Substitutions in an antibody Fv against a NifX-family protein

The target was a predicted Fe-Mo cluster-binding protein of the NifX family, from Negativicutes. The site was a mostly helical surface mixing charged and hydrophobic side chains.

Target sequence: MSYKVAISSTDGKVVNQHFGHTEKFLIVQVDEKKEYRFLEDRSIESPCNAGGHDEWALEKAVLAVSDCRYVLCAQIGGGAGRVLEIHGIQAITIRDFIENAMKKIIAYDAKQNKLKVKAEPVL

Starting Fv: VH: EVQLVESGGGLVQPGGSLRLSCAASGFTFSSRSVHWVRQAPGKGLEWVAEFGRSDSETYYADSVKGRFTISADTSKNTAYLQMNSLRAEDTAVYYCARFIFYLKGSKSSSSEHYWGQGTLVTVSS VL: DIQMTQSPSSLSASVGDRVTITCRASQSIFSFLAWYQQKPGKAPKLLIYSASNLQSGVPSRFSGSRSGTDFTLTISSLQPEDFATYYCQQYSFSGYTFGQGTKVEIK

A model of the two together, with the target as the first chain:
Amino acid sequence: MSYKVAISSTDGKVVNQHFGHTEKFLIVQVDEKKEYRFLEDRSIESPCNAGGHDEWALEKAVLAVSDCRYVLCAQIGGGAGRVLEIHGIQAITIRDFIENAMKKIIAYDAKQNKLKVKAEPVL
Amino acid sequence: EVQLVESGGGLVQPGGSLRLSCAASGFTFSSRSVHWVRQAPGKGLEWVAEFGRSDSETYYADSVKGRFTISADTSKNTAYLQMNSLRAEDTAVYYCARFIFYLKGSKSSSSEHYWGQGTLVTVSS
Amino acid sequence: DIQMTQSPSSLSASVGDRVTITCRASQSIFSFLAWYQQKPGKAPKLLIYSASNLQSGVPSRFSGSRSGTDFTLTISSLQPEDFATYYCQQYSFSGYTFGQGTKVEIK
């Protein structure tokens, strides 16, 4: 199946933002042939400077990437990573060109899918 | 099949210590977080602690901070709850568990919401 | 910490009855609330997640809803196997706070 990756980037070239300072996610779709394409940008109010409610802004950021399997960012606080994890979204800390980061994530996901299929009960 | 099996419960005096184990099969701890939840006799559920998967960060309920330590040994695929300075109110069945609440928009072919059978800890003179 | 106030603490009902259980969060948790069923001597079983999403394998007579910080679990037609204790759990912020539980007993 295809899946989506959210990327914290200011320039569309490098994974270079802290998750908590992200105002726009670049959304990329990986297809069944393990090739990827850009889908859209998603704007949000930054989790760290949303007015008056940092946890409200964090939950909005999580909802904005709710259809993504992975979030790539240069840095993420433990609290934000924990919120993503409980919702089945894996934060990957990586500082690299997006092209290189996507190659790494596609390889990582293929390995994890093999483990998940083995672990699921047969009903 | 995913299984979580707790062990190490027992009777201990106030002020004592005890270490609980949670052995996992069907997945690896290095890829998933684990939680401890307890239930005092005749009472409700209380979340106790979490071991984060990739960051190895630990989180605790206020009622146990400074007394309990959660850890994991990935080579044995086992999580631990070290309980120190035990009090009578720590008497409970202790469950280890995995919680993943997939959002509507995400693809999921698996439920990663599993509980062990529980292990009883009794703190009494 | 976020407090979850669950009500009632117990109720008596007959097979076929409609049962409603509520939880109120002490602050906004959006829809990040789960409902569990627990039978004596057993671990809890997930029924509902994200306030209203039915977990796989759970009968359709179970449903959940949200209005602001108020959350409701409804059993549309109570069955003999539904006599149990029910808990809500929030998972939006630090901690994963449970309600006190609601024991559903046979009348």
């Amino acid at each position: 199946m295809s899946y989506k990756v959210a990327i914290s980037s200011t320039d569309g070239k490098v994974v270079n933002q802290h998750f908590g300072h992200t105002e726009k996610f670049l959304i990329v779709q990986v297809d069944e042939k393990k090739e990827y394409r850009f889908l859209e940008d998603r704007s949000i109010e930054s989790p760290c400077n949303a007015g008056g409610h940092d946890e409200w802004a964090l939950e909005k950021a999580v909802l904005a990437v709710s259809d993504c399997r992975y979030v790539l960012c240069a840095q993420i606080g433990g609290g934000a990573g924990r919120v993503l994890e409980i919702h089945g979204i894996q934060a990957i800390t990586i500082r690299d060109f997006i092209e290189n980061a996507m190659k790494k994530i596609i390889a990582y996901d293929a390995k994890q899918n093999k483990l998940k299929v083995k672990a699921e009960p047969v009903l | 099949e995913v299984q979580l099996v707790e062990s190490g419960g027992g009777l201990v005096q106030p002020g004592g210590s005890l270490r609980l184990s949670c052995a996992a099969s069907g997945f690896t701890f290095s890829s998933r977080s684990v939680h401890w939840v307890r239930q005092a006799p005749g009472k409700g559920l209380e979340w106790v602690a979490e071991f984060g998967r990739s960051d190895s960060e630990t989180y605790y309920a206020d009622s146990v901070k400074g007394r309990f330590t959660i850890s994991a040994d990935t080579s044995k695929n086992t999580a631990y709850l070290q309980m120190n300075s035990l009090r009578a109110e720590d008497t409970a069945v202790y469950y280890c568990a995995r919680f993943i609440f997939y959002l509507k928009g995400s693809k999921s072919s698996s439920s990663e919401h599993y509980w062990g059978q529980g292990t009883l800890v009794t703190v009494s003179s | 910490d976020i407090q979850m106030t669950q009500s009632p603490s117990s109720l008596s009902a007959s097979v076929g009855d409609r049962v409603t259980i509520t939880c109120r969060a002490s602050q906004s948790i959006f829809s990040f609330l789960a409902w569990y069923q627990q039978k004596p001597g057993k671990a809890p079983k997930l029924l509902i997640y994200s306030a209203s999403n039915l977990q796989s394998g759970v009968p359709s007579r179970f449903s959940g809803s949200r209005s602001g910080t108020d959350f409701t679990l409804t059993i549309s037609s109570l069955q003999p196997e539904d006599f149990a204790t029910y808990y809500c759990q929030q998972y939006s912020f630090s901690g994963y706070t449970f309600g006190q539980g609601t024991k559903v007993e046979i009348k």

All structures and binding effects here were computed, and none was tested experimentally. Numbering is sequential along each chain. Binder residues are marked heavy or light, and unmarked residues belong to the target.

In the starting model, heavy S33 and heavy R53 engaged E85, while heavy F101 made a backbone hydrogen bond with I86. Light F30, light F32 and light F93 gathered around E59, and light Y91 rested against I86 and H87. Each variant was built on the current lead, initially this Fv.

1. Light F30T, F93L and G95K, computed against the current lead, came out flat for binding. Light T30 gave up the ring's contact with W56 but hydrogen-bonded to E59. Light L93 met G79 instead of E55 and E59, and light K95 only grazed R82, as the glycine had. The pose shifted, and heavy R53 traded its E85 salt bridge for a hydrogen bond to Y108. Gains and losses probably balanced, and the lead stayed.

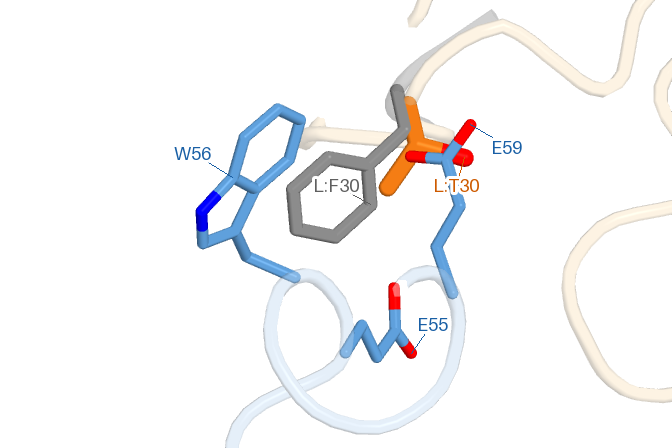
Light F30T near E55, W56 and E59, with the old binder overlaid on the new pose, the old side chain gray, the new one orange and target residues blue. Only one of the repeated predictions is pictured each time, with dashes for its possible hydrogen bonds; only those that persist from model to model count as bonds in the text.

2. If I had to sum up the prediction for heavy R53N and S109E in a word, it'd be neutral. Heavy N53 still touched E85 but lacked the arginine's salt bridge and its reach to Q90. Heavy position 109 had no consistent target contact either way. The salt bridge looked dispensable, although new light-chain packing against W56 and L63 may have compensated. Neither substitution was kept.

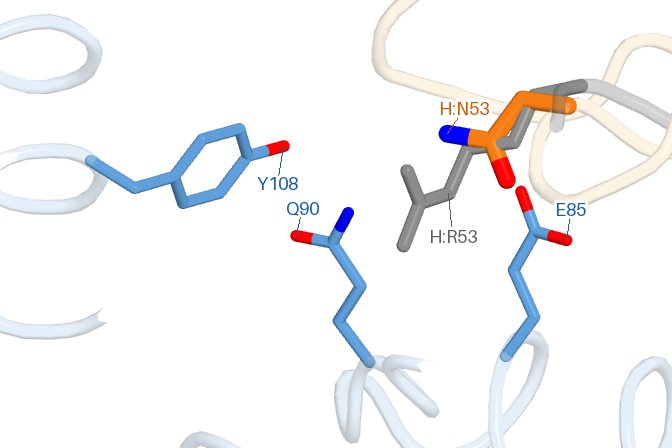
Heavy R53N beside E85, Q90 and Y108.

3. With heavy R53G, heavy F101W and light S92K installed, the Fv was predicted to be a far inferior binder. It had no reliable pose, leaving only the old contacts to reason from. Glycine removed the side chain facing E85 and Q90, tryptophan may have crowded I86, and lysine added length near E59 and V83. I couldn't separate these effects.

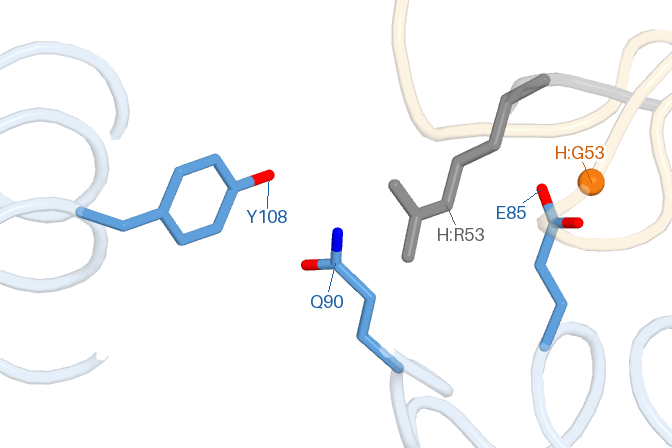
Heavy R53G overlaid on the earlier pose, with E85, Q90 and Y108.

4. Heavy G52Y, heavy L103F and light F30R gave a computed result that was positive for binding. Where glycine had made no lasting contact, heavy Y52 lay against G81, R82 and E85 and hydrogen-bonded to the G81 backbone. Heavy F103 kept the leucine's contacts with S66 and H87 and reached V62, L63 and I89, a hydrophobic patch suited to a broad ring. Light R30 stayed against W56 and E59, adding a salt bridge to the latter. As the pose shifted, heavy R98 replaced heavy R53 as the salt-bridge partner of E85. Any of the substitutions could have helped, and all entered the new lead.

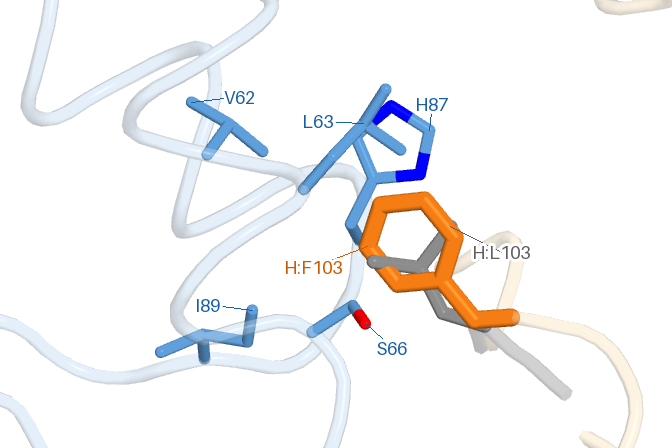
Heavy L103F among V62, L63, S66, H87 and I89.

5. In a word, the prediction for heavy F99L and light R30T was neutral. Heavy position 99 only brushed I86 with either side chain. Light T30 lost W56 and swapped the E59 salt bridge for a hydrogen bond, suggesting that a positive charge wasn't essential there. The current lead stood.

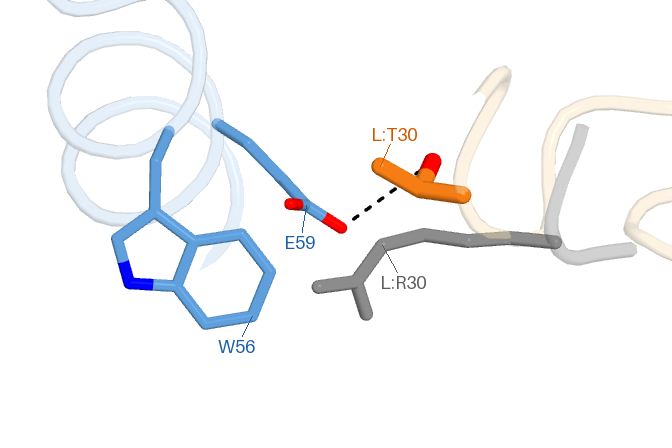
Light R30T next to W56 and E59.

6. Carrying heavy S33K, Y59R and S109L, the Fv was expected to bind far more weakly. No dependable pose emerged. In the lead, heavy S33 sat against E85 with a backbone hydrogen bond, heavy Y59 leaned on R82, and heavy S109 skimmed E120. Lysine may have been too long despite complementing the charge of E85, and arginine may have repelled R82.

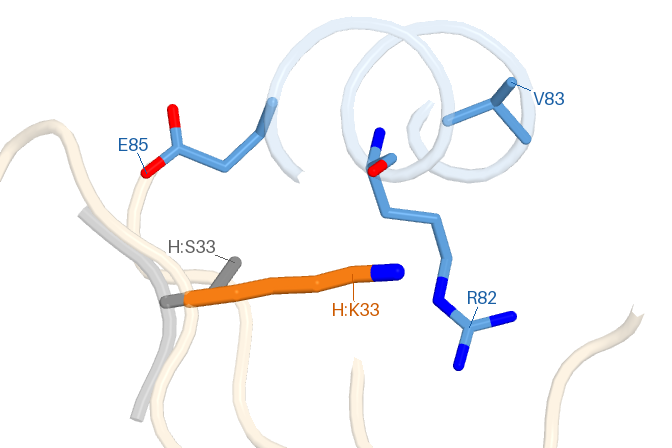
Heavy S33K placed on the earlier pose, with R82, V83 and E85.

7. Computed against the current lead, heavy D55E with light F32Y and F93S was negative for binding. Light F93 had covered E55, L58, E59 and V83, whereas the small serine held no stable contact, a plausible source of the loss. Light Y32 met E59 and V83 instead of H87, and heavy position 55 remained disengaged. The pose moved, and heavy Y59 lost its packing against R82.

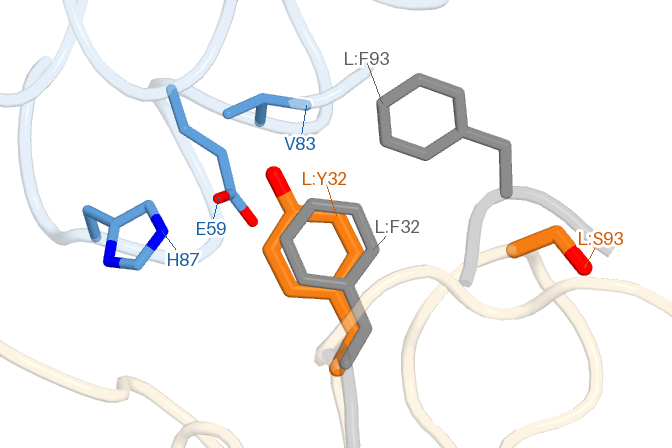
Light F32Y and F93S with E59, V83 and H87, the old binder overlaid on the new pose.

8. My one-word summary of the prediction for light R30A and S50L would be better. Light A30 surrendered the E59 salt bridge and sat against E55 and W56. Light L50 just reached L63 and H87, where serine had no regular contact. The shorter side chain at light 30 may have let the Fv settle differently, since in the shifted pose light S28 hydrogen-bonded to E55 and heavy F101 met H87. The salt bridge from heavy R98 to E85 disappeared, however. Both substitutions were carried forward.

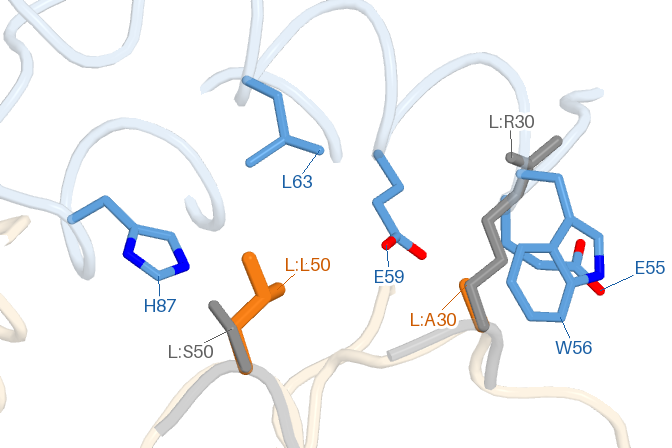
Light R30A and S50L with E55, W56, E59, L63 and H87, the old binder overlaid on the new pose.

9. With heavy S33G, heavy S108G and light F32Y in place, the Fv was modeled as a much poorer binder. Heavy G33 lost the backbone hydrogen bond to E85, perhaps because glycine loosened the loop. Light Y32 kept V83 but lost the phenylalanine's contacts with L58 and E59, so the hydroxyl may have fitted badly. Heavy position 108 had no persistent contact before or after.

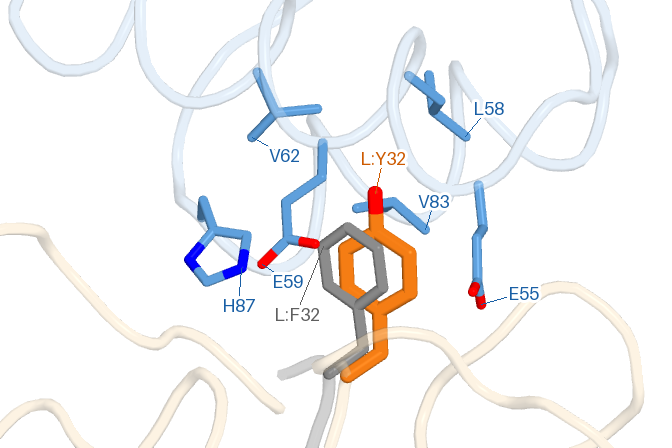
Light F32Y among E55, L58, E59, V62, V83 and H87.

10. For heavy F101Y and light S92L, the computed comparison with the current lead was positive for binding. Heavy Y101 preserved the backbone hydrogen bonds to I86 and H87, though it no longer packed against H87. Light L92 loosely touched E55, L58 and V83, where serine had only grazed V83. These local changes explained little. Elsewhere, heavy S33 gained a side-chain hydrogen bond to E85 and heavy Y59 gained one to R82, perhaps outweighing the lost bond from heavy Y52 to G81. This variant became the lead.

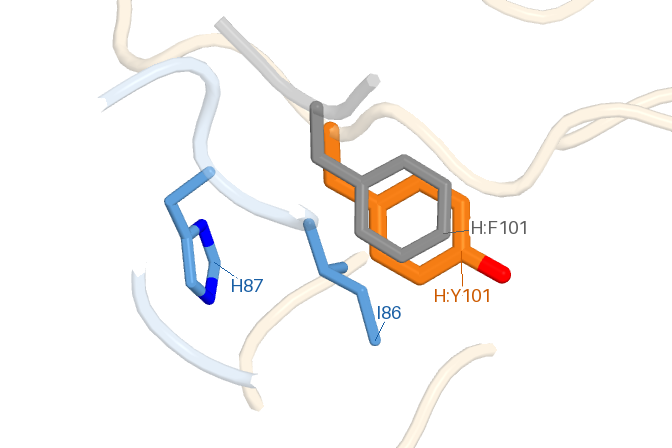
Heavy F101Y beside I86 and H87.

11. Summed up briefly, the prediction for heavy I100V, heavy F103L and light Y91F was far worse. Heavy L103 retained S66 and H87 but let go of V62 and L63. Light F91 stayed on I86 but, lacking the hydroxyl, lost the hydrogen bond to H87, along with its packing there. Heavy Y101 also lost its bond to H87, while heavy V100 remained as marginal as the isoleucine. Weaker engagement around H87 and the hydrophobic patch seemed the likely cause.

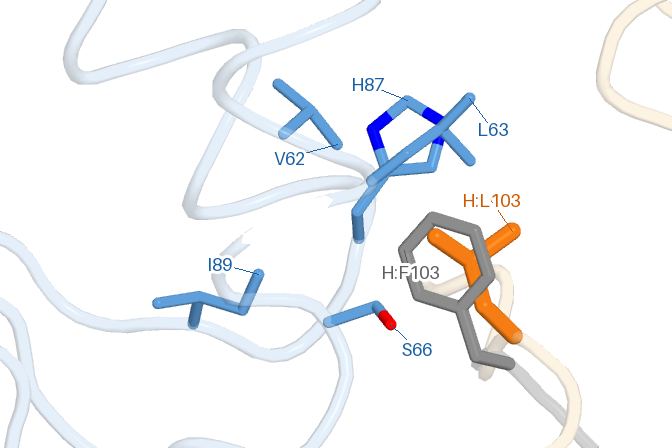
Heavy F103L among V62, L63, S66, H87 and I89.

12. With heavy Y101N and light Y91F installed, the Fv was predicted to be a far inferior binder. It could not be placed with confidence. Asparagine removed a ring that had rested on I86, and phenylalanine removed the hydroxyl available to H87, so either could have undermined that part of the interface.

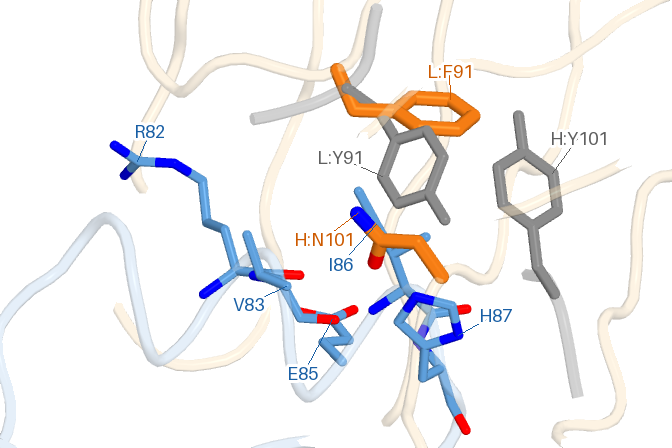
Light Y91F and heavy Y101N overlaid on the earlier pose, with R82, V83, E85, I86 and H87.

13. Light Y49M and Y91F, computed against the current lead, were strongly negative for binding. The modeling gave no trustworthy pose. Light Y49, a framework residue, had only brushed H87, whereas light Y91 had hydrogen-bonded to it. That raised my suspicion that the light Y91 hydroxyl mattered, though its removal again came with another substitution.

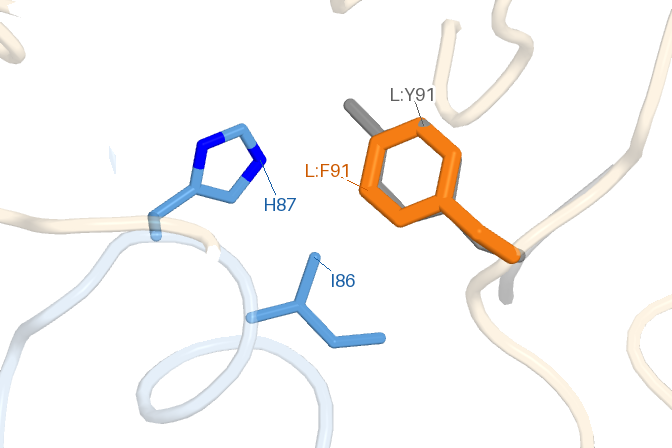
Light Y91F placed on the earlier pose, beside I86 and H87.

14. My short verdict on the prediction for heavy I100P and light S31A would be much worse. There was no convincing pose to inspect. Heavy I100 had made only glancing contact with E85, I86 and G88, but proline restricts the backbone and may have displaced the neighboring heavy Y101. Light S31 had hydrogen-bonded to E59 through both backbone and side chain, and alanine could not supply the latter.

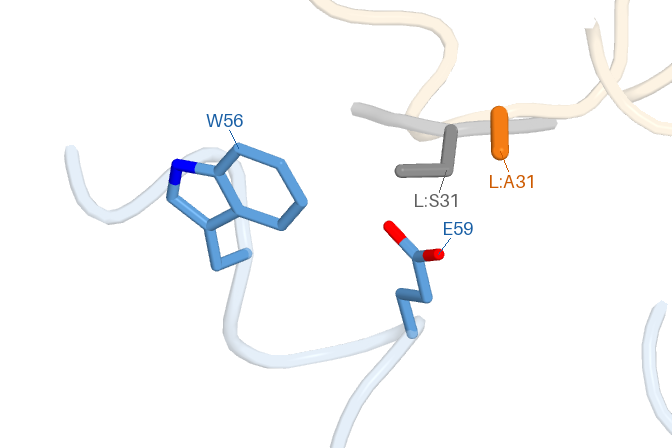
Light S31A near W56 and E59.

15. Given heavy S31A and light L92E, the Fv was expected to be an inferior binder. Heavy A31 stayed peripheral, skimming Q90, Y108 and Q112 as well as E85. Light E92 still grazed L58 and V83 but no longer E55, and heavy R53 lost its packing against E85. A carboxylate probably sat poorly between hydrophobic residues and an acidic helix.

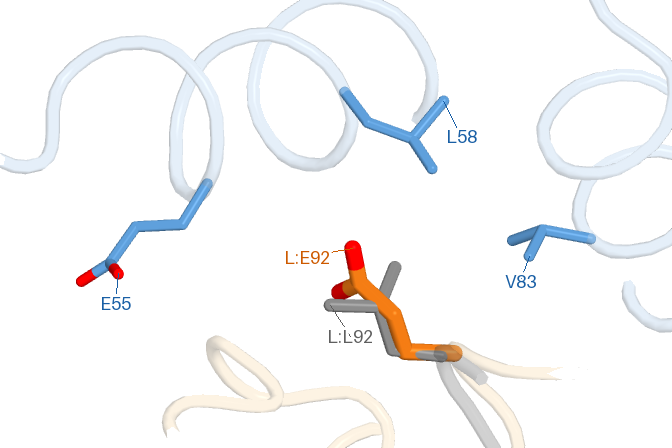
Light L92E with E55, L58 and V83.

The best design overall was variant 10, predicted to bind far better than the start and modeled with a confident interface. It carried heavy G52Y, F101Y and L103F, plus light F30A, S50L and S92L.

Final Fv: VH: EVQLVESGGGLVQPGGSLRLSCAASGFTFSSRSVHWVRQAPGKGLEWVAEFYRSDSETYYADSVKGRFTISADTSKNTAYLQMNSLRAEDTAVYYCARFIYYFKGSKSSSSEHYWGQGTLVTVSS VL: DIQMTQSPSSLSASVGDRVTITCRASQSIASFLAWYQQKPGKAPKLLIYLASNLQSGVPSRFSGSRSGTDFTLTISSLQPEDFATYYCQQYLFSGYTFGQGTKVEIK

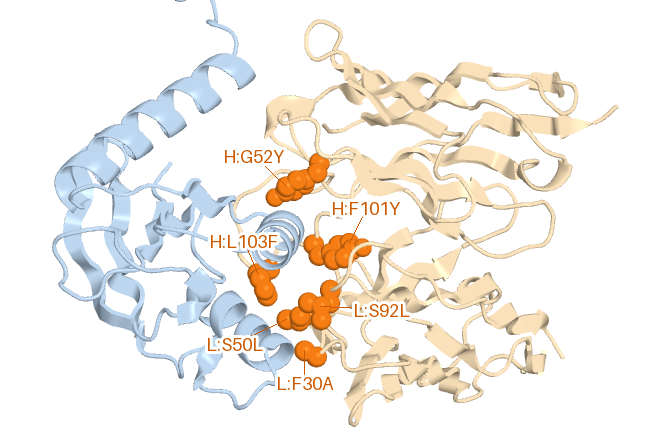
The whole final complex, with the target pale blue, the binder pale orange and side chains that differ from the start as orange spheres.

Since substitutions always came in groups, the preferences at single positions are inferences. Around E85, I86 and H87, the predictions favored aromatic packing backed by hydrogen bonds: tyrosine at light 91, tyrosine or phenylalanine at heavy 101 with its backbone bonded to I86, and a small serine at heavy 33. They also favored tyrosine at heavy 52 against R82 and E85, and phenylalanine at heavy 103 over V62 and L63.

Along the acidic helix bearing E55 and E59, they favored serines at light 28 and 31 for hydrogen bonding, a compact alanine at light 30, phenylalanines at light 32 and 93, and leucine at light 92. Salt bridges from light 30 and heavy 53 appeared optional. The predictions argued against losing the light 91 hydroxyl, adding one at light 32, or shrinking the rings at heavy 101, heavy 103 and light 93. They likewise disfavored variants with glycine or lysine at heavy 33, proline at heavy 100, or a charge at light 92.